# Reworking an antibody Fv against a Peptidase S24/S26A/S26B/S26C domain-containing protein

The target is the Peptidase S24/S26A/S26B/S26C domain-containing protein from Gammaproteobacteria.

Target sequence: MSPISLQVLGDSMAPEFPDGCVVVSEPAGAVHDGCYVIADYKGETILRQLRLTAGEWYLEPLNSKYPHLKIDGPENIRGIVIQRAGRRRADRRSYL

Starting antibody, heavy and light chains: VH: EVQLVESGGGLVQPGGSLRLSCAASGFTYDSLYQSWVRQAPGKGLEWVSLILYLGSTQYADSVKGRFIISRDNSKNTLYLQMNSLRAEDTAVYYCARFPLLEDEAVWGQGTTVTVSS VL: DIQLTQSPSFLSASVGDRVTITCRASQGILFFLAWYQQKPGKAPKLLIYGADDLQSGVPSRFSGSGSGTEFKLTISSLQPEDFATYYCQQYGTSENYTFGQGTRLEIK

The two are predicted to dock like this:
């Protein structure tokens, strides 16, 4: 899969990725603890922070109102977020 | 400022091979989108190939299986290996670089490839 | 692949005229659309990125608008140096960069 530009829906990753912002991701090669990912979870495509702890894989929200999600491994990961894209320069950020 | 300089163009027979280079100056190359775009005489711009931040590559259908994009970050250089060349590959080949998706683009001046008997 | 279709393909206009070039995408590309100007024998020059952001050093008579599938480049008062070929390009929401077929703008 090539790069994916997606609009964030909802506030699960607020404040860093607010509702309506656009993210750009690339296919996951090597992932690391703390990177932001586009993942498939129970048939839905979601944005989360990846946590790798003692062989366990978690998709964590930045908004504490939302649950931490356990996944089976890397096959859930569609890509690593490399950029938050915005129409204003102040809304843009690199995650490399 | 960033400058891109293409080289390696020339006259080659159908079925031949040629390697294009694009040397960059002005900053580190390893985290940038990098692309080859070509323009046949009297025609529009045609995207050829792209190498992404994380190293994944993409190709236009017209060149897939024949062209190989690569980069050498230690030399700040992007490459296009062109094999099994055909007359329709005759074009000016530009390299282009995008520091971020919504940021400014930089283009080289182009190198000419002519595929003819 | 995302296809971009420009209209018109050819435009004849006079110095001082207001012109508009349209670019239509086969699928939504949000605001990831750039406009380029190209003169014969030269590399393309970026005018507009992000659908409506003017590149540094580009005169304010150039403007861009649109989102999703329809985008426009407007030149509010043509100058002699504006006669060129214009291309739209999508980036960032697809697997590749794609260009429109071009619009050639000539002096009437």
């Amino acid at each position: 899969m090539s790069p994916i530009s997606l609009q964030v829906l909802g506030d699960s990753m607020a404040p860093e990725f607010p509702d309506g912002c656009v993210v750009v991701s690339e296919p996951a090669g090597a992932v690391h603890d703390g990177c932001y990912v586009i993942a498939d979870y129970k048939g839905e495509t979601i944005l989360r922070q990846l946590r790798l702890t003692a062989g366990e894989w978690y998709l964590e929200p930045l908004n504490s109102k939302y649950p931490h999600l356990k996944i089976d491994g890397p096959e859930n990961i569609r890509g690593i977020v490399i950029q938050r894209a915005g129409r204003r320069r102040a809304d843009r950020r690199s995650y490399l | 400022e960033v400058q891109l300089v293409e080289s390696g163009g020339g006259l080659v027979q159908p079925g031949g091979s040629l390697r294009l280079s694009c040397a960059a100056s002005g900053f580190t190359y390893d985290s940038l989108y990098q692309s080859w775009v070509r323009q046949a005489p009297g025609k529009g711009l045609e995207w050829v190939s792209l190498i992404l931040y994380l190293g994944s590559t993409q190709y236009a259908d017209s060149v897939k299986g024949r062209f190989i994009i690569s980069r050498d970050n230690s030399k700040n250089t992007l490459y296009l290996q062109m094999n099994s060349l055909r007359a329709e590959d005759t074009a000016v080949y530009y390299c282009a670089r995008f520091p971020l998706l919504e940021d400014e683009a930089v283009w080289g001046q182009g190198t000419t490839v002519t595929v003819s008997s | 692949d995302i296809q971009l279709t420009q209209s018109p393909s050819f435009l004849s206009a006079s110095v001082g005229d207001r012109v508009t070039i349209t670019c239509r995408a086969s699928q939504g590309i949000l605001f990831f659309l750039a406009w380029y100007q190209q003169k014969p024998g030269k590399a393309p020059k970026l005018l507009i990125y992000g659908a409506d952001d003017l590149q540094s050093g580009v005169p304010s008579r150039f403007s861009g608008s649109g989102s999703g599938t329809e985008f426009k480049l407007t030149i509010s008062s043509l100058q002699p140096e504006d006669f060129a070929t214009y291309y739209c390009q999508q980036y960032g929401t697809s697997e590749n960069y794609t260009f429109g077929q071009g619009t050639r703008l000539e002096i009437k």

Residues are numbered sequentially along each chain. Every structure, contact and change in binding described here was computed; none was measured.

## Light p.Thr93Leu

Thr93 sat in the third light-chain loop, CDR-L3, and made only slight contact with target Ser5. This substitution exchanged a small polar side chain for a larger, greasy one.

Predicted binding went up by a large margin, and the mutant became the template. Leu93 packed against target Val22, a nonpolar partner that probably suits leucine better than threonine. Some contacts were lost elsewhere, including a hydrogen bond from light Tyr49 to target Arg89.

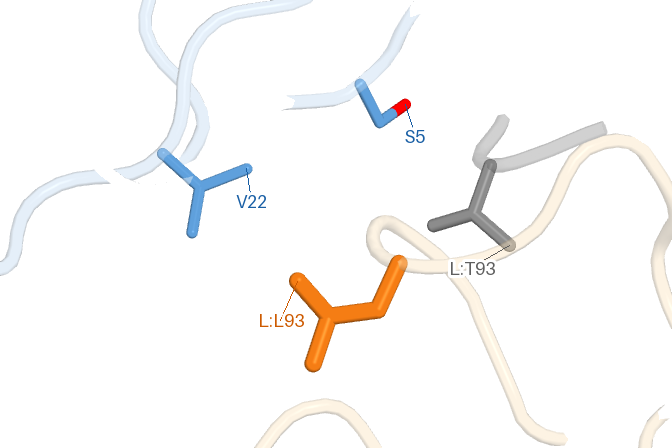
Light p.Thr93Leu near target Ser5 and Val22, with the old side chain in gray, the new one in orange and the target's residues in blue. Only one of the repeated predictions is pictured each time, with dashes for its possible hydrogen bonds; the text goes by what most predictions agree on, which may be fewer bonds.

## Heavy p.Tyr53Leu, heavy p.Leu100Ile and light p.Gly92Asn

Heavy Tyr53, in CDR-H2, packed on target Leu96 while its backbone hydrogen-bonded to target Glu26. Heavy Leu100, in CDR-H3, packed on target Gln83, Arg92 and Ser94. Light Gly92, in CDR-L3, gave a backbone hydrogen bond to target Ser5.

The three together were predicted to bind far worse, so the template stood. Leu53 kept the backbone bond and packed on target Ile82 and Leu96, but Ile100 hardly met Ser94 and Asn92 lost its bond to Ser5. Those losses may have outweighed the new packing, though the mutant cannot say which substitution did the harm.

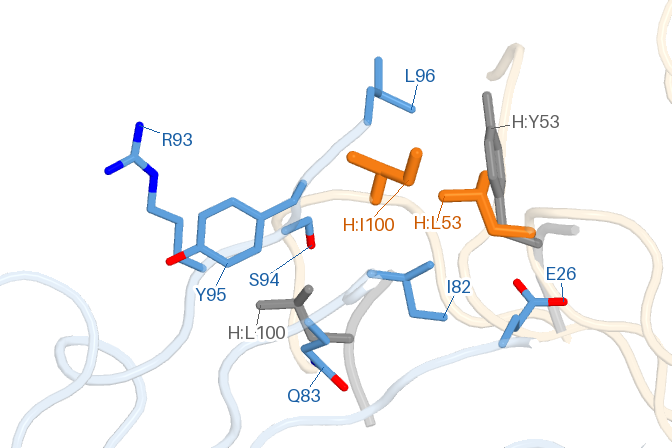
Heavy p.Tyr53Leu and p.Leu100Ile near target Glu26, Ile82, Gln83, Arg93, Ser94, Tyr95 and Leu96.

## Heavy p.Leu100Ile

Here the CDR-H3 substitution was made alone. Leu100 again started from its packing on target Gln83, Arg92 and Ser94.

The change was expected to hurt binding, and the template was kept. Ile100 formed a backbone hydrogen bond to Gln83 but gave up the packing. Hydrogen bonds to Gln83 from heavy Tyr33 and Glu102 also disappeared. Isoleucine is as greasy as leucine but differently branched, so shape, not polarity, is the likelier cause.

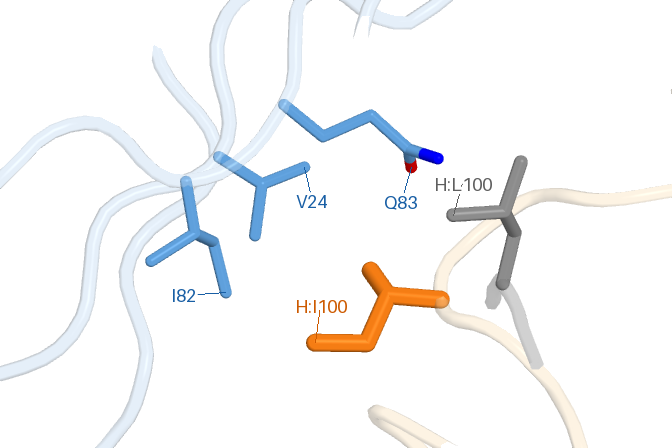
Heavy p.Leu100Ile near target Val24, Ile82 and Gln83, with the old binder laid onto the new pose.

## Heavy p.Tyr33Phe, heavy p.Pro99Ser and light p.Gly92Asn

Heavy Tyr33, in CDR-H1, packed on target Ile82 and hydrogen-bonded to target Gln83. Heavy Pro99, in CDR-H3, had no steady partner. Light Gly92 held target Ser5 through its backbone.

The predicted effect was negative, and the template did not change. The binder settled in a shifted pose in which neither Phe33 nor Ser99 had a lasting contact and Asn92 only grazed Ser5. Phenylalanine lacks tyrosine's hydroxyl, which may explain the lost hydrogen bond, but not necessarily the whole result.

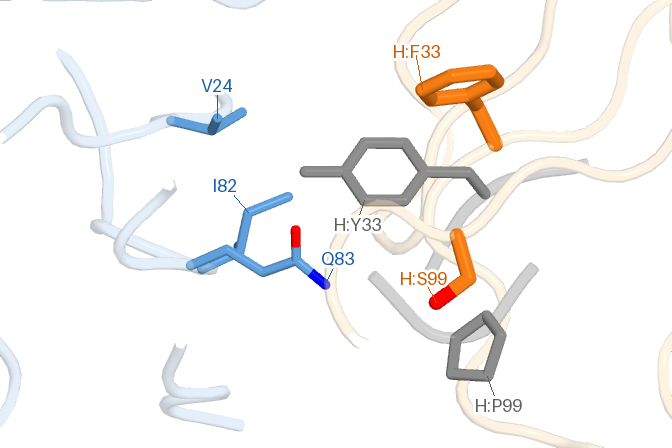
Heavy p.Tyr33Phe and p.Pro99Ser near target Val24, Ile82 and Gln83.

## Heavy p.Tyr33Ala, light p.Phe31Leu and light p.Tyr49Trp

Heavy Tyr33 still met target Ile82 and Gln83. Light Phe31, in CDR-L1, packed on target Arg87, and light Tyr49, a framework residue, packed on target Arg92.

This mutant was predicted to destabilize the complex strongly, and the template remained. Ala33 touched nothing steadily, Leu31 stayed on Arg87, and Trp49 moved to target Arg89. Heavy Ser56 also lost its hydrogen bonds to target Glu26. Alanine is probably too small to replace tyrosine's contacts, but the share of each substitution is unknown.

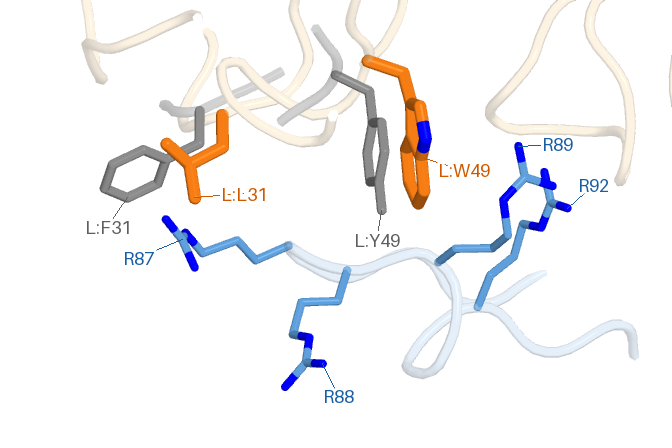
Light p.Tyr49Trp and p.Phe31Leu near target Arg87, Arg88, Arg89 and Arg92.

## Heavy p.Gly55Pro, light p.Tyr49Arg and light p.Leu93Val

Heavy Gly55, in CDR-H2, made a backbone hydrogen bond to target Glu26. Light Tyr49 packed on target Arg92, and light Leu93 on target Val22.

Computed binding went down sharply, and the template was retained. The model gave no trustworthy placement for this mutant, so its contacts cannot be read. Two general concerns are plausible: proline has no backbone N–H to offer, and Arg49 brought positive charge to an arginine-rich surface.

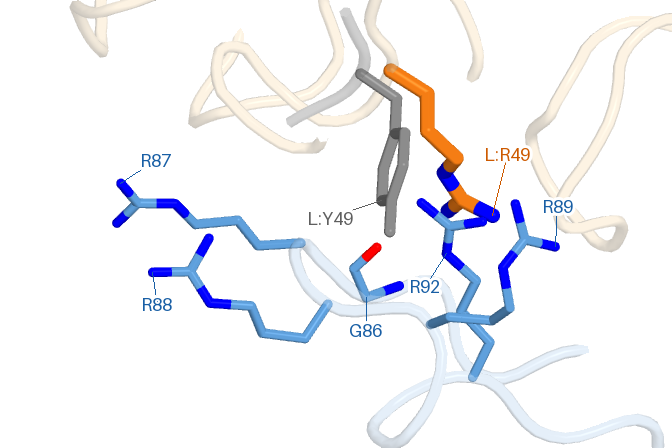
Light p.Tyr49Arg near target Gly86, Arg87, Arg88, Arg89 and Arg92, with the variant laid onto the earlier design's pose.

## Heavy p.Tyr53Leu, heavy p.Leu100Glu and heavy p.Glu102Asp

Heavy Tyr53 joined target Glu26 by its backbone and packed on target Leu96, while heavy Leu100 packed on target Gln83, Arg92 and Ser94. Heavy Glu102, in CDR-H3, had the richest set: a salt bridge with Arg92, hydrogen bonds to Gln83 and the backbone of Gly86, and packing on Ala85 and Arg92.

The trio was predicted to bind worse, leaving the template in place. Leu53 gained packing on Ile82, and Glu100 hydrogen-bonded to Ser94. Asp102 kept the Arg92 salt bridge but lost Gln83, Ala85 and Gly86. Aspartate is shorter than glutamate, which may account for the reduced reach.

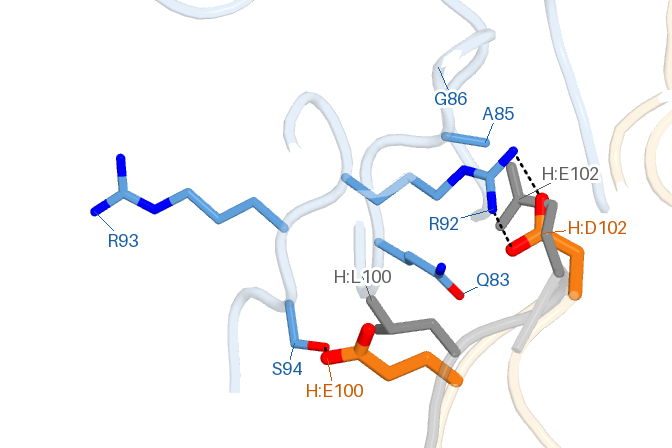
Heavy p.Glu102Asp and p.Leu100Glu near target Gln83, Ala85, Gly86, Arg92, Arg93 and Ser94.

## Heavy p.Tyr33Phe, heavy p.Leu101Val and light p.Glu95Tyr

Heavy Tyr33 contacted target Ile82 and Gln83, and heavy Leu101, in CDR-H3, gave Gln83 a backbone hydrogen bond. Light Glu95, in CDR-L3, had no steady partner.

A large loss of binding was predicted, and the template was not replaced. Tyr95 packed on target Met1, Ser2, Pro3 and Ile4 and hydrogen-bonded to the backbone of Ser2. Meanwhile the pose shifted, Phe33 lost its contacts and Val101 only brushed Gln83. New contacts at one edge apparently did not repay losses at the other.

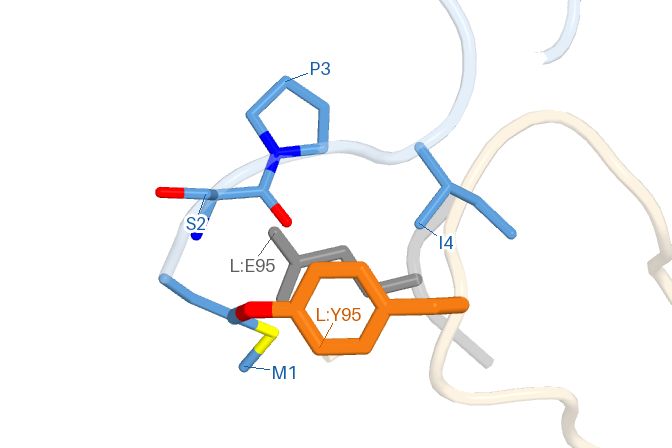
Light p.Glu95Tyr near target Met1, Ser2, Pro3 and Ile4.

## Heavy p.Tyr33Gln, light p.Asp52Asn and light p.Glu95Ile

Heavy Tyr33 packed on target Ile82 and hydrogen-bonded to Gln83. Light Asp52, in CDR-L2, formed salt bridges with target Arg87 and Arg88. Light Glu95 was idle.

Together these were predicted to stabilize the complex, a plain gain, and all three entered the template. Gln33 made no steady contact, Asn52 kept a hydrogen bond to Arg87, and Ile95 packed on target Pro3. Swapping an idle charge for a nonpolar contact may have helped, but the trio does not isolate that. It does show that Tyr33's contacts were not indispensable in this combination.

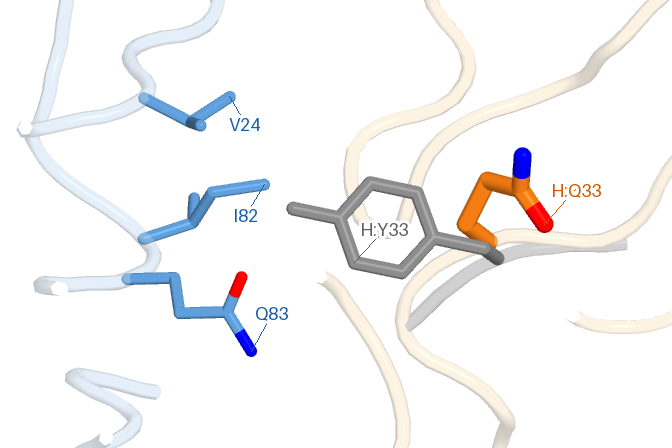
Heavy p.Tyr33Gln near target Val24, Ile82 and Gln83.

## Heavy p.Tyr53Arg, heavy p.Ala105Glu and light p.Gln55Asp

Heavy Tyr53 kept its backbone bond to target Glu26 and its packing on Leu96. Heavy Ala105, in CDR-H3, lightly touched target Arg89, and light Gln55, in CDR-L2, hydrogen-bonded to the same arginine.

Computed binding was essentially unchanged, so the template was kept. Arg53 retained the backbone bond but not the packing, Glu105 added little, and Asp55 formed a salt bridge with Arg89. The opposite charges suit each other, and that gain may have been offset by the packing lost at position 53.

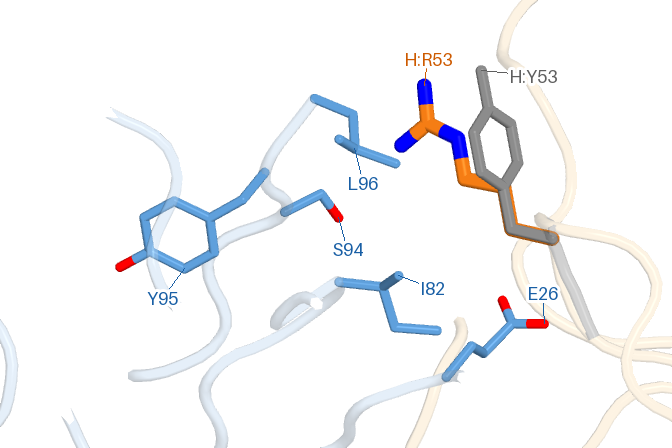
Heavy p.Tyr53Arg near target Glu26, Ile82, Ser94, Tyr95 and Leu96.

## Heavy p.Pro99Ser, heavy p.Leu100Ile and light p.Phe32Leu

In this template, heavy Pro99 gave a backbone hydrogen bond to target Arg92. Heavy Leu100 bonded to Gln83 through its backbone and packed on Ala85. Light Phe32, in CDR-L1, packed on target Val22 and Ala85.

The mutant was expected to bind worse and was not adopted. Ser99 and Leu32 had no steady contacts, while Ile100 kept its backbone bond and packed on Ser94 and Leu96. Leucine is smaller than phenylalanine and not aromatic, so it may have filled the space beside Val22 and Ala85 poorly.

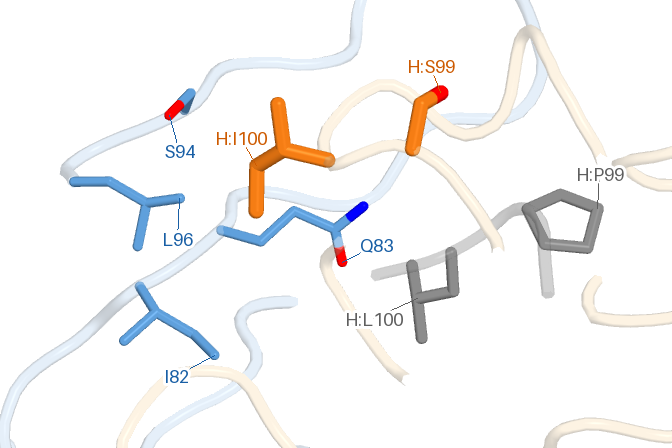
Heavy p.Leu100Ile and p.Pro99Ser near target Ile82, Gln83, Ser94 and Leu96, with the old binder laid onto the new pose.

## Light p.Asn52Tyr

Asn52, in CDR-L2, hydrogen-bonded to target Arg87. This lone substitution put a bulky aromatic ring in its place.

It was predicted to hurt, and Asn52 stayed in the template. Tyr52 packed on Arg87, and neighboring light Asp53 gained a salt bridge with that arginine. Since contacts were exchanged more than lost, they do not fully explain the decline; the missing polar bond is one possible cause.

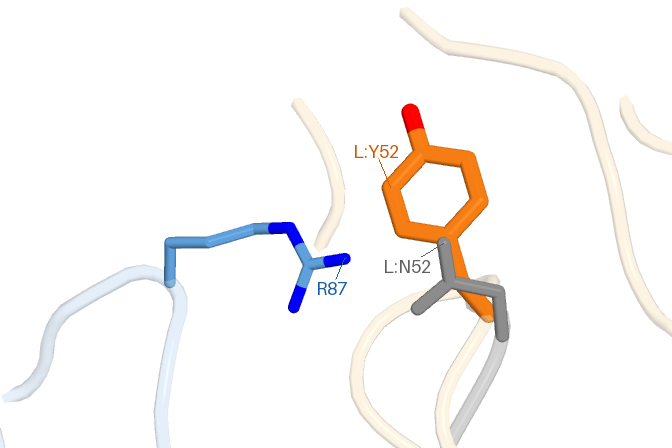
Light p.Asn52Tyr near target Arg87.

## Heavy p.Gln58Val, heavy p.Leu100Ile and light p.Ser94Pro

Heavy Gln58, in CDR-H2, packed on target Pro3. Heavy Leu100 bonded to Gln83 through its backbone and packed on Ala85. Light Ser94, in CDR-L3, had no steady partner.

The predicted effect was positive, a plain improvement, and all three substitutions joined the template. Val58 stayed on Pro3, Ile100 kept only its backbone bond, and Pro94 skimmed Ser5, on which its neighbors Leu93 and Ile95 now packed. Valine's nonpolar side chain may suit Pro3, but no single substitution can be credited. Ile100 had looked harmful alone in an earlier template, so its effect may depend on its surroundings.

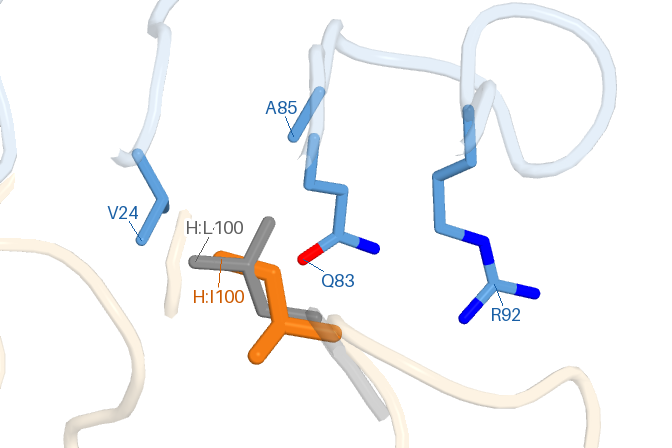
Heavy p.Leu100Ile near target Val24, Gln83, Ala85 and Arg92.

## Heavy p.Pro99Trp, heavy p.Leu101Ser and light p.Phe32Val

Heavy Pro99 now had no steady contact, heavy Leu101 packed on target Gln83, and light Phe32 packed on target Val22 and Ala85.

The complex was predicted to be less stable, and the template was left alone. Trp99 packed on Gln83 and hydrogen-bonded to Ser94, and Ser101 hydrogen-bonded to Gln83. Val32, however, barely reached Val22. As with leucine there, the smaller side chain may have cost packing that the heavy chain's new contacts did not restore.

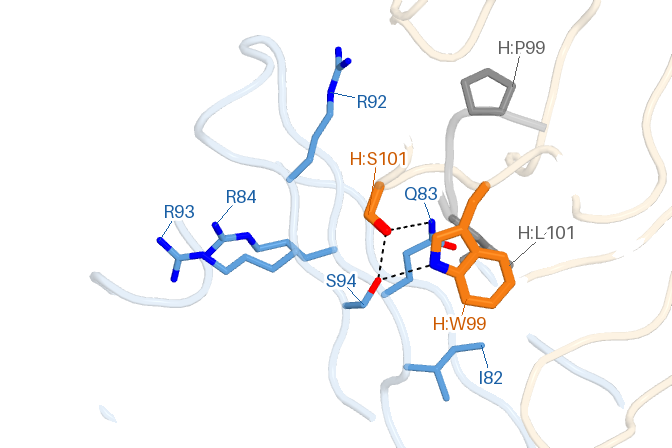
Heavy p.Leu101Ser and p.Pro99Trp near target Ile82, Gln83, Arg84, Arg92, Arg93 and Ser94, with the old binder laid onto the new pose.

## Light p.Gly50Asp

Gly50, in CDR-L2, was only lightly in contact with target Arg87. The substitution introduced a negative charge near several arginines.

No real change in binding was predicted, and the template kept Gly50. Asp50 did form a salt bridge with target Arg92 and a backbone hydrogen bond to Arg87. Charged groups give up water when they pair, which may have cancelled the benefit.

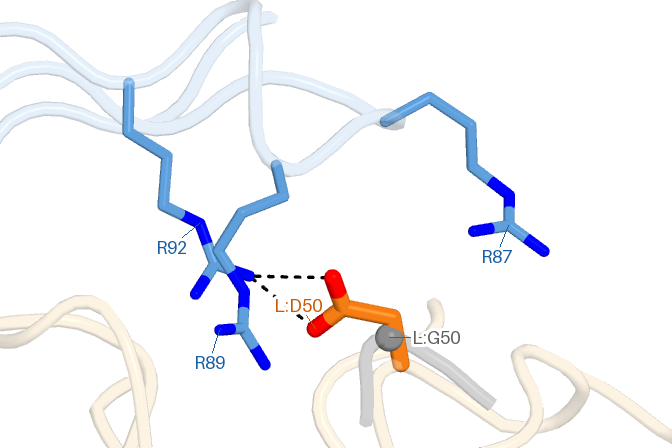
Light p.Gly50Asp near target Arg87, Arg89 and Arg92.

## The best design

The best design overall was the mutant that brought in heavy Val58, heavy Ile100 and light Pro94. It also carried heavy Gln33 and light Asn52, Leu93 and Ile95. Its predicted binding was far better than the starting antibody's, and its modelled interface was moderately confident.

Final antibody, heavy and light chains: VH: EVQLVESGGGLVQPGGSLRLSCAASGFTYDSLQQSWVRQAPGKGLEWVSLILYLGSTVYADSVKGRFIISRDNSKNTLYLQMNSLRAEDTAVYYCARFPILEDEAVWGQGTTVTVSS VL: DIQLTQSPSFLSASVGDRVTITCRASQGILFFLAWYQQKPGKAPKLLIYGANDLQSGVPSRFSGSGSGTEFKLTISSLQPEDFATYYCQQYGLPINYTFGQGTRLEIK

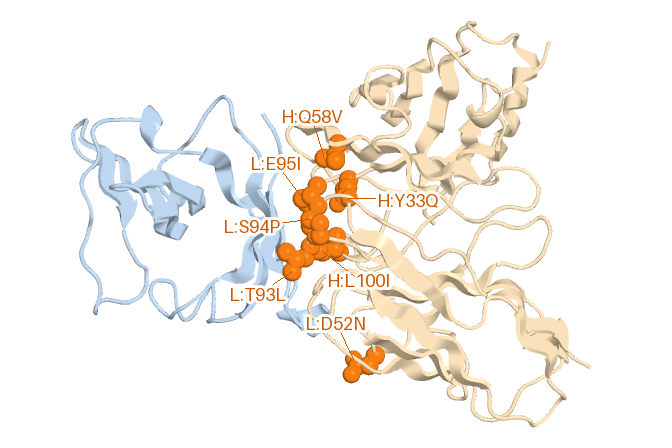
The whole final complex, with the target in pale blue, the binder in pale orange and the side chains that differ from the start as orange spheres.

## What this target wants from a binder

The predictions favor a nonpolar light-chain patch against target Pro3, Ile4, Ser5 and Val22. Leu93 is the best-supported choice, because it was tested alone and brought a large predicted gain. Ile95 fits the same pattern, but arrived with other substitutions. Phe32 is worth keeping: both smaller replacements lost packing in mutants predicted to be worse, though neither was tested alone.

On the heavy chain, CDR-H2 holds target Glu26 largely through backbone hydrogen bonds from Tyr53, Leu54, Gly55 and Ser56. The loop's shape therefore probably matters as much as its side chains, and proline at 55 looks risky. Val58 offers a nonpolar side chain to Pro3. In CDR-H3, Ile100 and Leu101 meet Gln83, but position 100 depends on context: isoleucine was unfavorable alone in one template and part of a gain in another.

The arginines at 87, 89 and 92 invite acidic or polar partners, such as heavy Asp103, which forms a salt bridge with Arg92 in the final model, and light Asn52, which was favored over tyrosine. More charge is not automatically better, as light Asp50 showed. Adding positive charge here is best avoided on general grounds, although light Arg49 was tried only in a group. Light Gly92 is also better left alone: both mutants carrying asparagine there lost its backbone bond to Ser5 and were predicted to bind worse, with other substitutions present each time.